Researcher: What is the target?

Modeller: It is a PH domain-containing protein from Clostridiales Family XVII. Incertae Sedis, possibly just one domain of it. The site pairs an exposed strand with a neighbouring helix. Every structure and binding verdict here comes from computation, not experiment.

Researcher: The target sequence is: MADAPTPIMFAIVTTDKDAVHGGMAPVFVAPNEIERDRVAMWLSRITNAIVHDLHNGTVILTVNQSEPG

The starting design, an 83-residue minibinder, is: DYYDIMIFELTPNDDGKTYDAKVTLSDKDGKVLYEIEVLGVKNLKIIVAFLSIILEDKKDKLSKKARKKIEKIKESLEKAISQ

How do they meet?

Modeller: The binder's third strand pairs with the target's strand through backbone hydrogen bonds to V27 and V29. Its first helix lies against the target's F28 and the helix bearing E35, R38, W42, L43 and I46. Each mutant is compared with the baseline, the best design so far.

Researcher: Take the binder substitutions Y to N at position 34 and L to W at position 39, both in the pairing strand.

Modeller: Y34 rests on the target's P31 and E35, and L39 on its K17 and V29. The mutant ranks worse. N34 hydrogen-bonds to E35 but leaves P31, while W39 keeps the leucine's partners. The salt bridge from binder E37 to target K17 disappears, which may contribute.

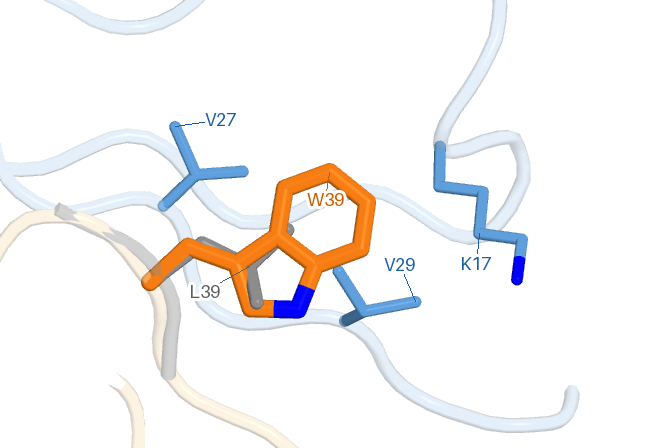
L to W at position 39 beside target K17, V27 and V29, with the old side chain gray, the new one orange and target residues blue. Dashes in these pictures mark polar contacts in a single prediction; the discussion ignores those that don't recur across predictions.

Researcher: What about I to Q at position 36 with V to F at position 41?

Modeller: In that same strand, I36 contacts the target's A30 and V41 grazes its P26. Predicted binding is weaker. Q36 hydrogen-bonds to the backbone of V29 and still meets A30, and F41 settles on P26. Despite those additions, a polar amide may suit this greasy patch poorly.

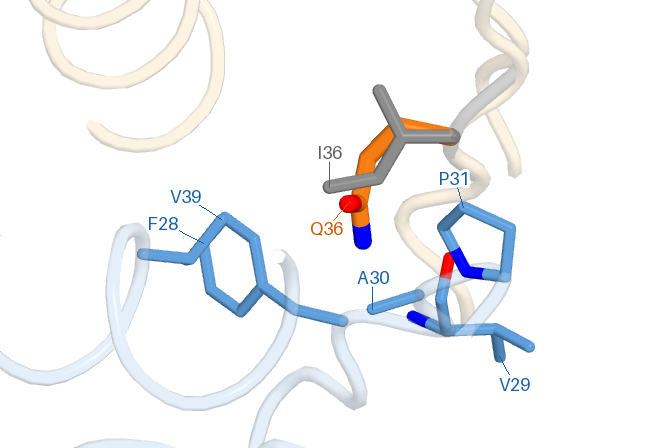
I to Q at position 36, with target F28, V29, A30, P31 and V39.

Researcher: And I to W at position 36 with K to H at position 58?

Modeller: I36 sits on the target's A30, while K58, in the binder's helix, forms a salt bridge with target E35 near R38. This pair comes out behind in the prediction. The pose shifts and neither new residue holds a steady contact. Tryptophan may be too bulky, and histidine is mostly uncharged.

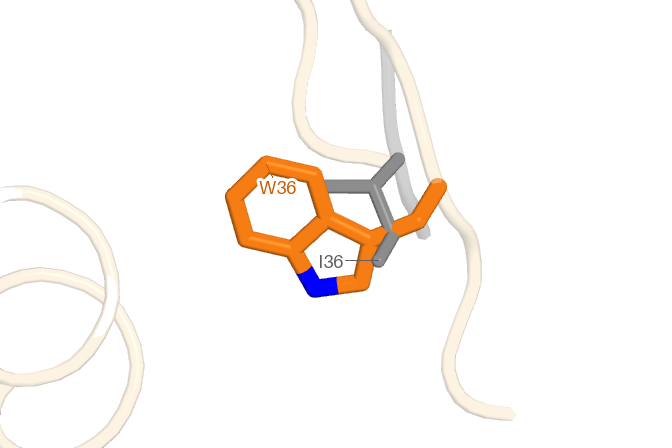
I to W at position 36, with the old binder laid onto the new pose and no target residue close enough to draw.

Researcher: Suppose we make V to A at position 41 and K to E at position 58.

Modeller: V41 only brushes the target's P26, and K58 pairs with its E35. The mutant ranks far worse, with no reliable pose. Placing a negative charge by E35 is a plausible cause, though the alanine could also matter.

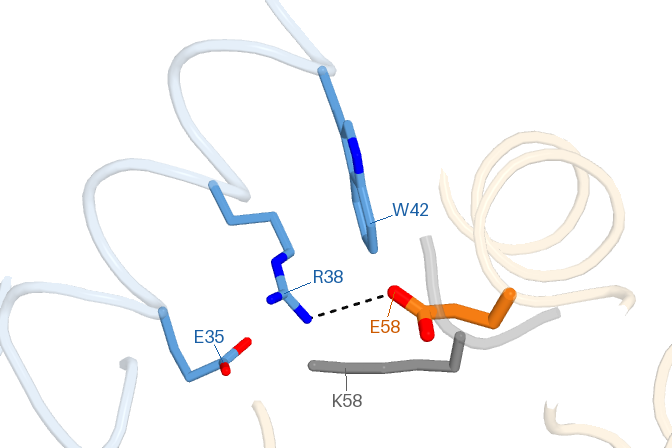
K to E at position 58, with target E35, R38 and W42.

Researcher: How does V to I at position 38 fare alone?

Modeller: The binder's V38 lies against the target's F28. The modelled interface improves, making this the baseline. I38 stays on F28, binder I36 now reaches that ring too, and binder F50 meets target V39. The extra carbon may tighten the hydrophobic cluster in this design.

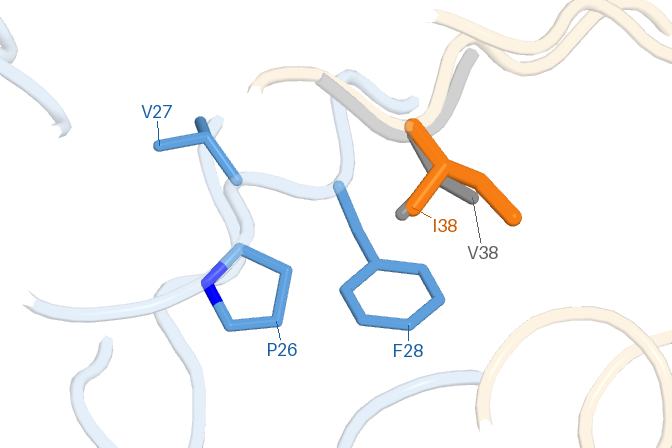
V to I at position 38, with target P26, V27 and F28.

Researcher: Consider Y to K at position 34 and G to Y at position 40.

Modeller: Y34 leans on the target's E35, and G40, further along the strand, hardly touches its P26. Predicted binding is much weaker. K34 still meets E35 and Y40 reaches target G22 and V27, but binder I36 loses F28 and A30. A large ring replacing glycine may pry the strand out of place.

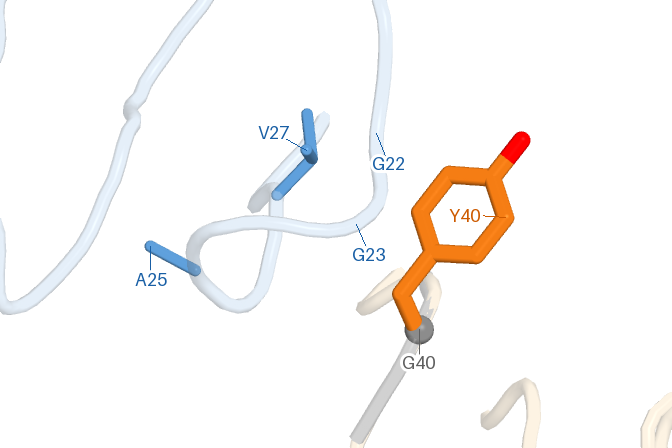
G to Y at position 40, with target G22, G23, A25 and V27.

Researcher: In the helix, what about A to L at position 49 and E to L at position 56?

Modeller: A49 scarcely reaches the target's I46, and E56 lies on its W42. The mutant comes out ahead in the prediction, and both substitutions are carried forward. L49 covers target L43 and I46, while L56 stays on W42. Both put nonpolar side chains against a nonpolar face, so either could supply the gain.

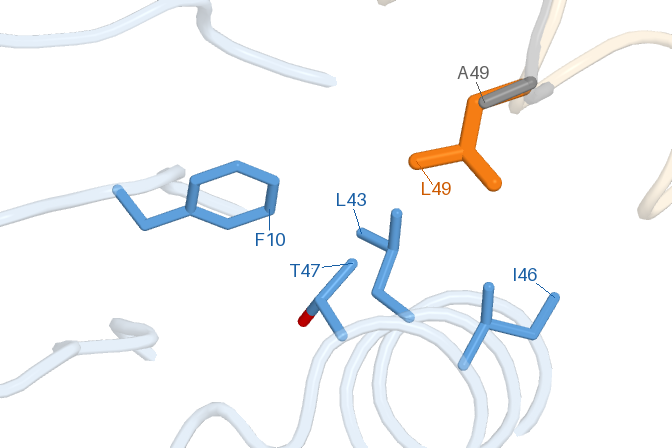
A to L at position 49, with target F10, L43, I46 and T47.

Researcher: And D to S at position 1 with T to I at position 24?

Modeller: D1, in a loop, and T24, in the second strand, make no lasting contact with the target. The mutant ranks better and becomes the baseline. Neither new residue holds a contact either, so the contacts do not explain the gain.

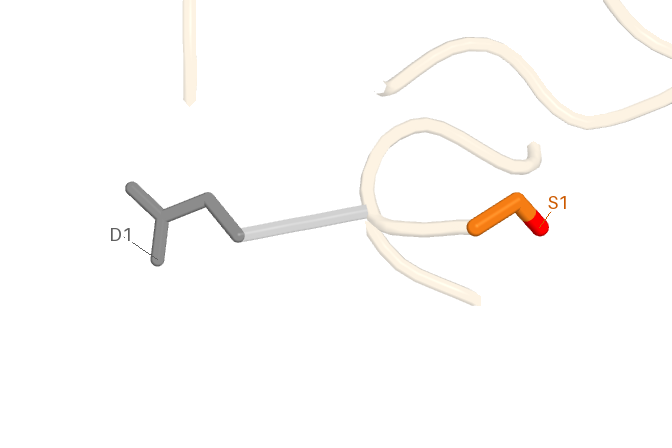
D to S at position 1, with the old binder laid onto the new pose and no target residue near enough to draw.

Researcher: What happens with I to L at position 38 and L to Y at position 49?

Modeller: I38 rests on the target's F28, and L49 on its L43 and I46. The modelled interface deteriorates sharply. The pose moves, neither replacement keeps a steady contact, and binder F50 loses target V39. Leucine's different branching or tyrosine's bulk may spoil the fit.

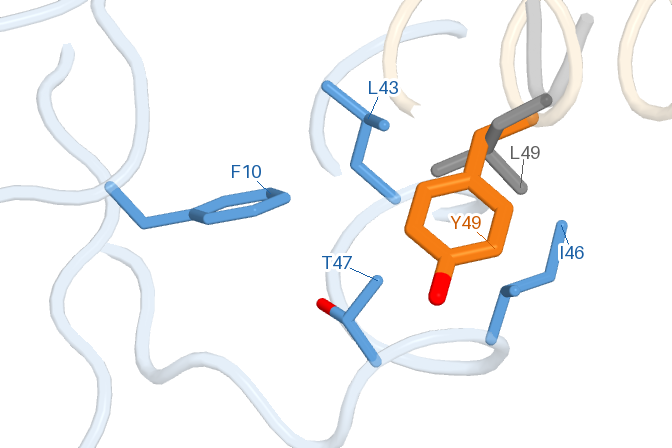
L to Y at position 49, with target F10, L43, I46 and T47.

Researcher: What does K to D at position 58 do by itself?

Modeller: K58 bridges to the target's E35, close to the like-charged R38. The mutant is expected to be a much weaker binder. D58 forms a salt bridge with R38 instead, and binder L56 comes off target W42. With this substitution isolated, the lysine's pairing with E35 looks important, perhaps because it positions the helix.

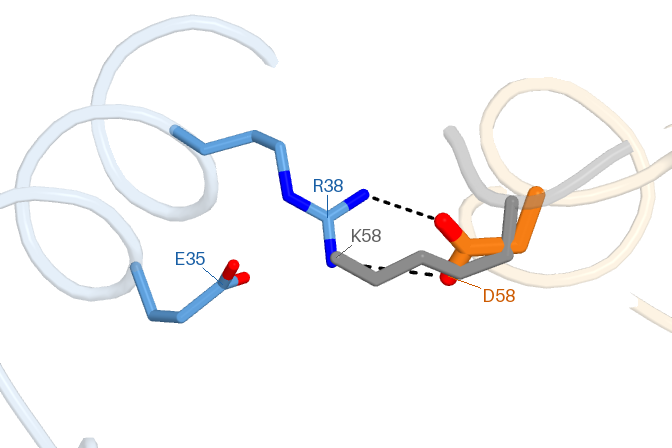
K to D at position 58, with target E35 and R38.

Researcher: Take L to R at position 39 with L to F at position 49.

Modeller: L39 contacts the target's K17 and V29, and L49 its L43 and I46. This ranks far worse. R39 adds a hydrogen bond to the K17 backbone and F49 extends to target T47. However, binder E37 loses its salt bridge to K17, and binder I46 leaves target F28. The larger side chains may displace useful neighbours.

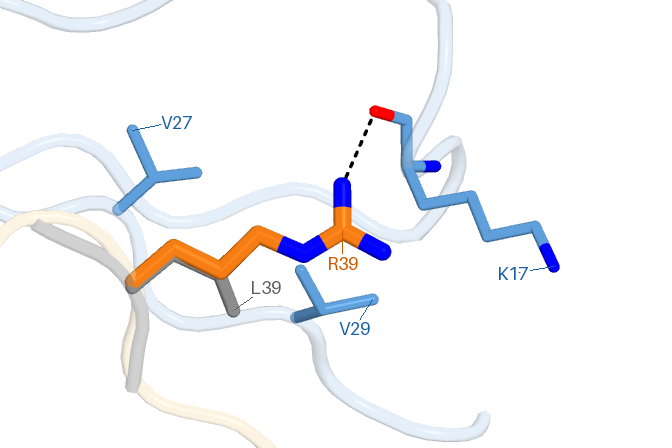
L to R at position 39, with target K17, V27 and V29.

Researcher: And L to R at position 39 with K to Y at position 58?

Modeller: L39 lies on the target's K17 and V29, while K58 pairs with its E35. The mutant comes out far behind in the prediction. R39 again bonds to the K17 backbone but puts positive charge near that lysine, and Y58 offers E35 only a hydrogen bond. The binder's E37 loses its bridge and its I36 some packing. Disrupting both charge pairs probably hurts.

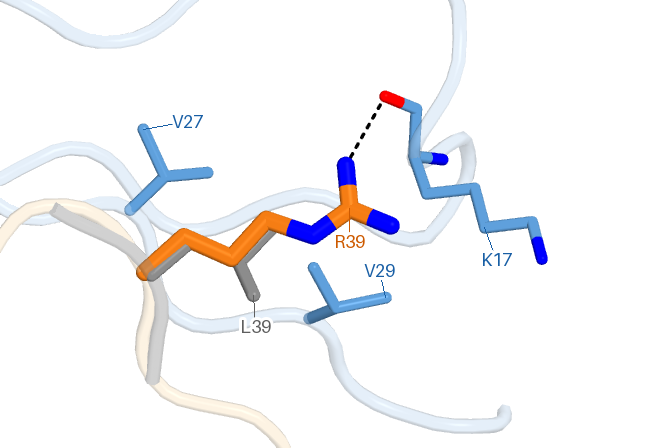
L to R at position 39 in this mutant, with target K17, V27 and V29.

Researcher: What about E to Q at position 35 of the binder?

Modeller: That strand residue only skims the target's V29 and P31. The ranking is essentially unchanged, so the baseline stays. Q35 is just as peripheral, suggesting that charge matters little there.

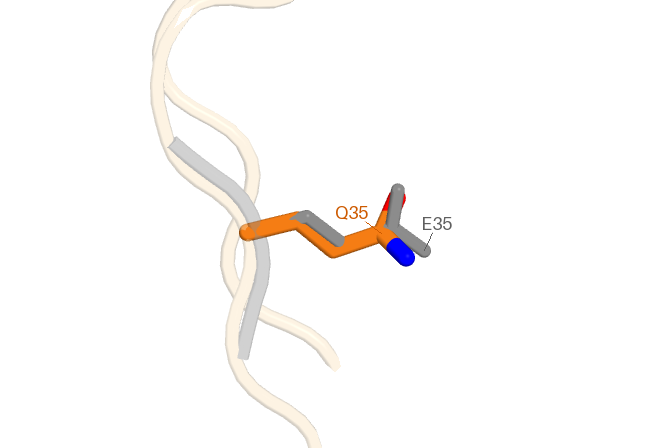
E to Q at position 35, with no target residue close enough to draw.

Researcher: Suppose we reverse an earlier substitution, with I to V at position 38.

Modeller: I38 sits on the target's F28. Predicted binding is about the same, and isoleucine is retained. V38 keeps F28. Binder I36 loses its packing, while Y34 gains target P31 and L49 gains target F10. These shifts may cancel, so isoleucine's earlier advantage seems to depend on the surrounding design.

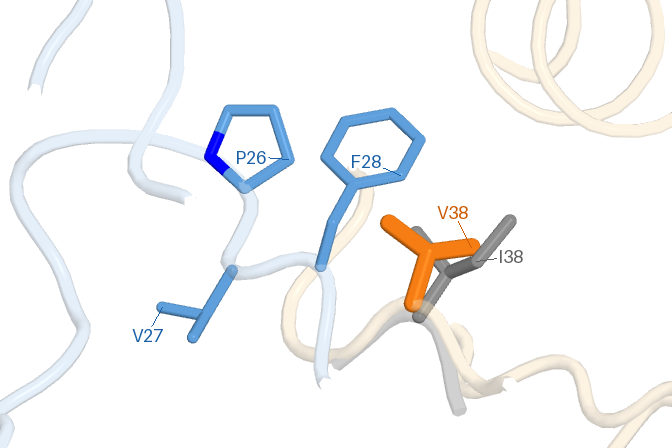
I to V at position 38, with target P26, V27 and F28.

Researcher: How about L to M at position 39 and D to S at position 57?

Modeller: L39 meets the target's K17 and V29. D57, in the helix near target E35, forms a salt bridge with R38 and a hydrogen bond with W42. The mutant ranks much worse, and no dependable pose emerges. Serine cannot supply that salt bridge, a likely cost, but the methionine's share is unknown.

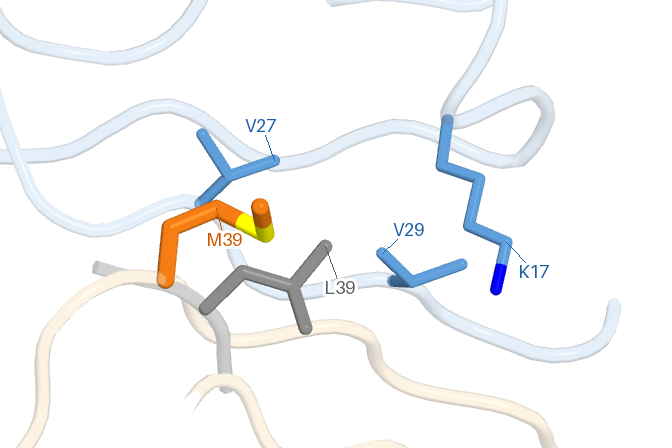
L to M at position 39, laid onto the earlier design's pose, with target K17, V27 and V29.

Researcher: And I to M at position 38 with G to V at position 40?

Modeller: I38 contacts the target's F28, and G40 just grazes its P26. A far weaker binder is expected, and the prediction cannot place it with confidence. Flexible methionine may brace the strand less well, or valine may crowd the space glycine leaves.

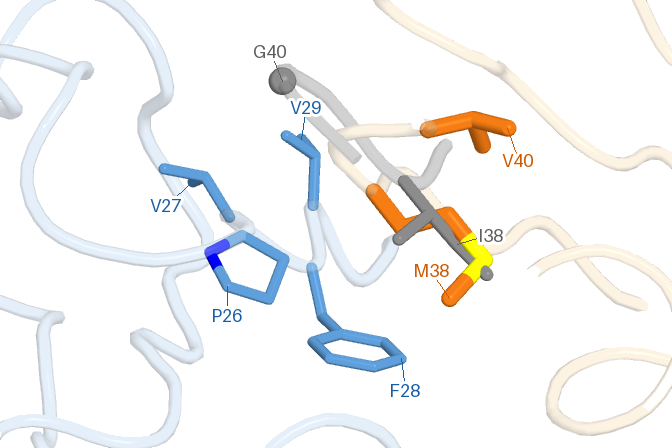
I to M at position 38 and G to V at position 40, laid onto the earlier design's pose, with target P26, V27, F28 and V29.

Researcher: Consider I to T at position 38 and I to Y at position 46.

Modeller: Both isoleucines touch the target's F28, and the one at 46, in the helix, also meets its F10. The modelled interface deteriorates greatly. T38 keeps F28 and hydrogen-bonds to the target's V27 backbone, but Y46 trades F28 for P26, and binder I36 loses its packing. Adding polar groups probably loosens the cluster around F28.

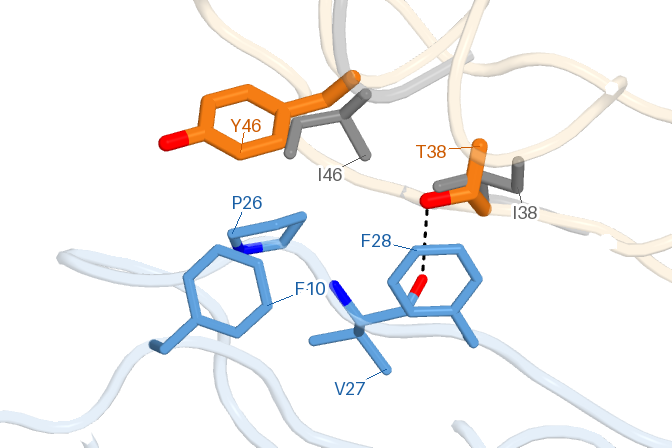
I to T at position 38 and I to Y at position 46, with target F10, P26, V27 and F28.

Researcher: What about L to G at position 49?

Modeller: L49 covers the target's L43 and I46. The mutant ranks worse. G49 makes no steady contact, so the leucine's packing appears to contribute, although glycine may also destabilize the helix.

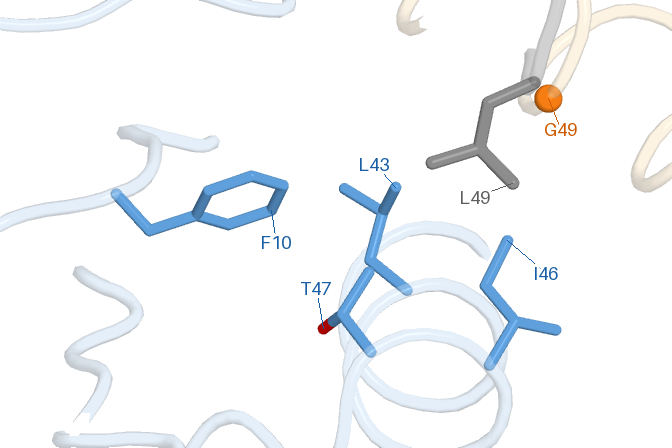
L to G at position 49, with target F10, L43, I46 and T47.

Researcher: Which design is best overall?

Modeller: It carries D to S at position 1, T to I at 24, V to I at 38, A to L at 49 and E to L at 56. It ranks far better than the start, with a confidently predicted interface.

Its sequence is: SYYDIMIFELTPNDDGKTYDAKVILSDKDGKVLYEIEILGVKNLKIIVLFLSIILLDKKDKLSKKARKKIEKIKESLEKAISQ

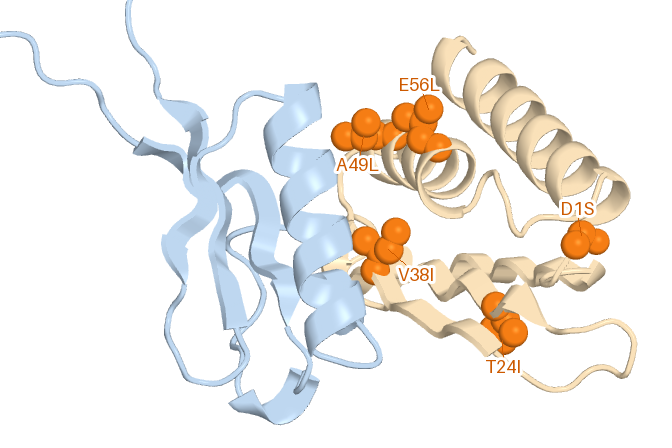
The whole final complex, with the target pale blue, the binder pale orange and side chains that differ from the start as orange spheres.

Researcher: What does this target want from a binder?

Modeller: The predictions favor a strand whose residues 37 and 39 pair with the backbone of the target's V29 and V27. They favor hydrophobic side chains around the target's F28: the binder's I36, I46, F50 and either isoleucine or valine at 38. Binder L49, I53 and L56 cover the target's W42, L43 and I46, while Y34 and L39 pack along the strand.

Charges frame that core, with binder E37 facing target K17, D57 facing R38 and K58 facing E35. The clearest warning is against an acid at 58, followed by glycine at 49. Evidence from paired substitutions, which is less certain, also argues against aromatics at 49, arginine at 39, larger residues at 40 and polar groups around F28. Mutants that gain hydrogen bonds while giving up packing or salt bridges consistently come out behind in the prediction.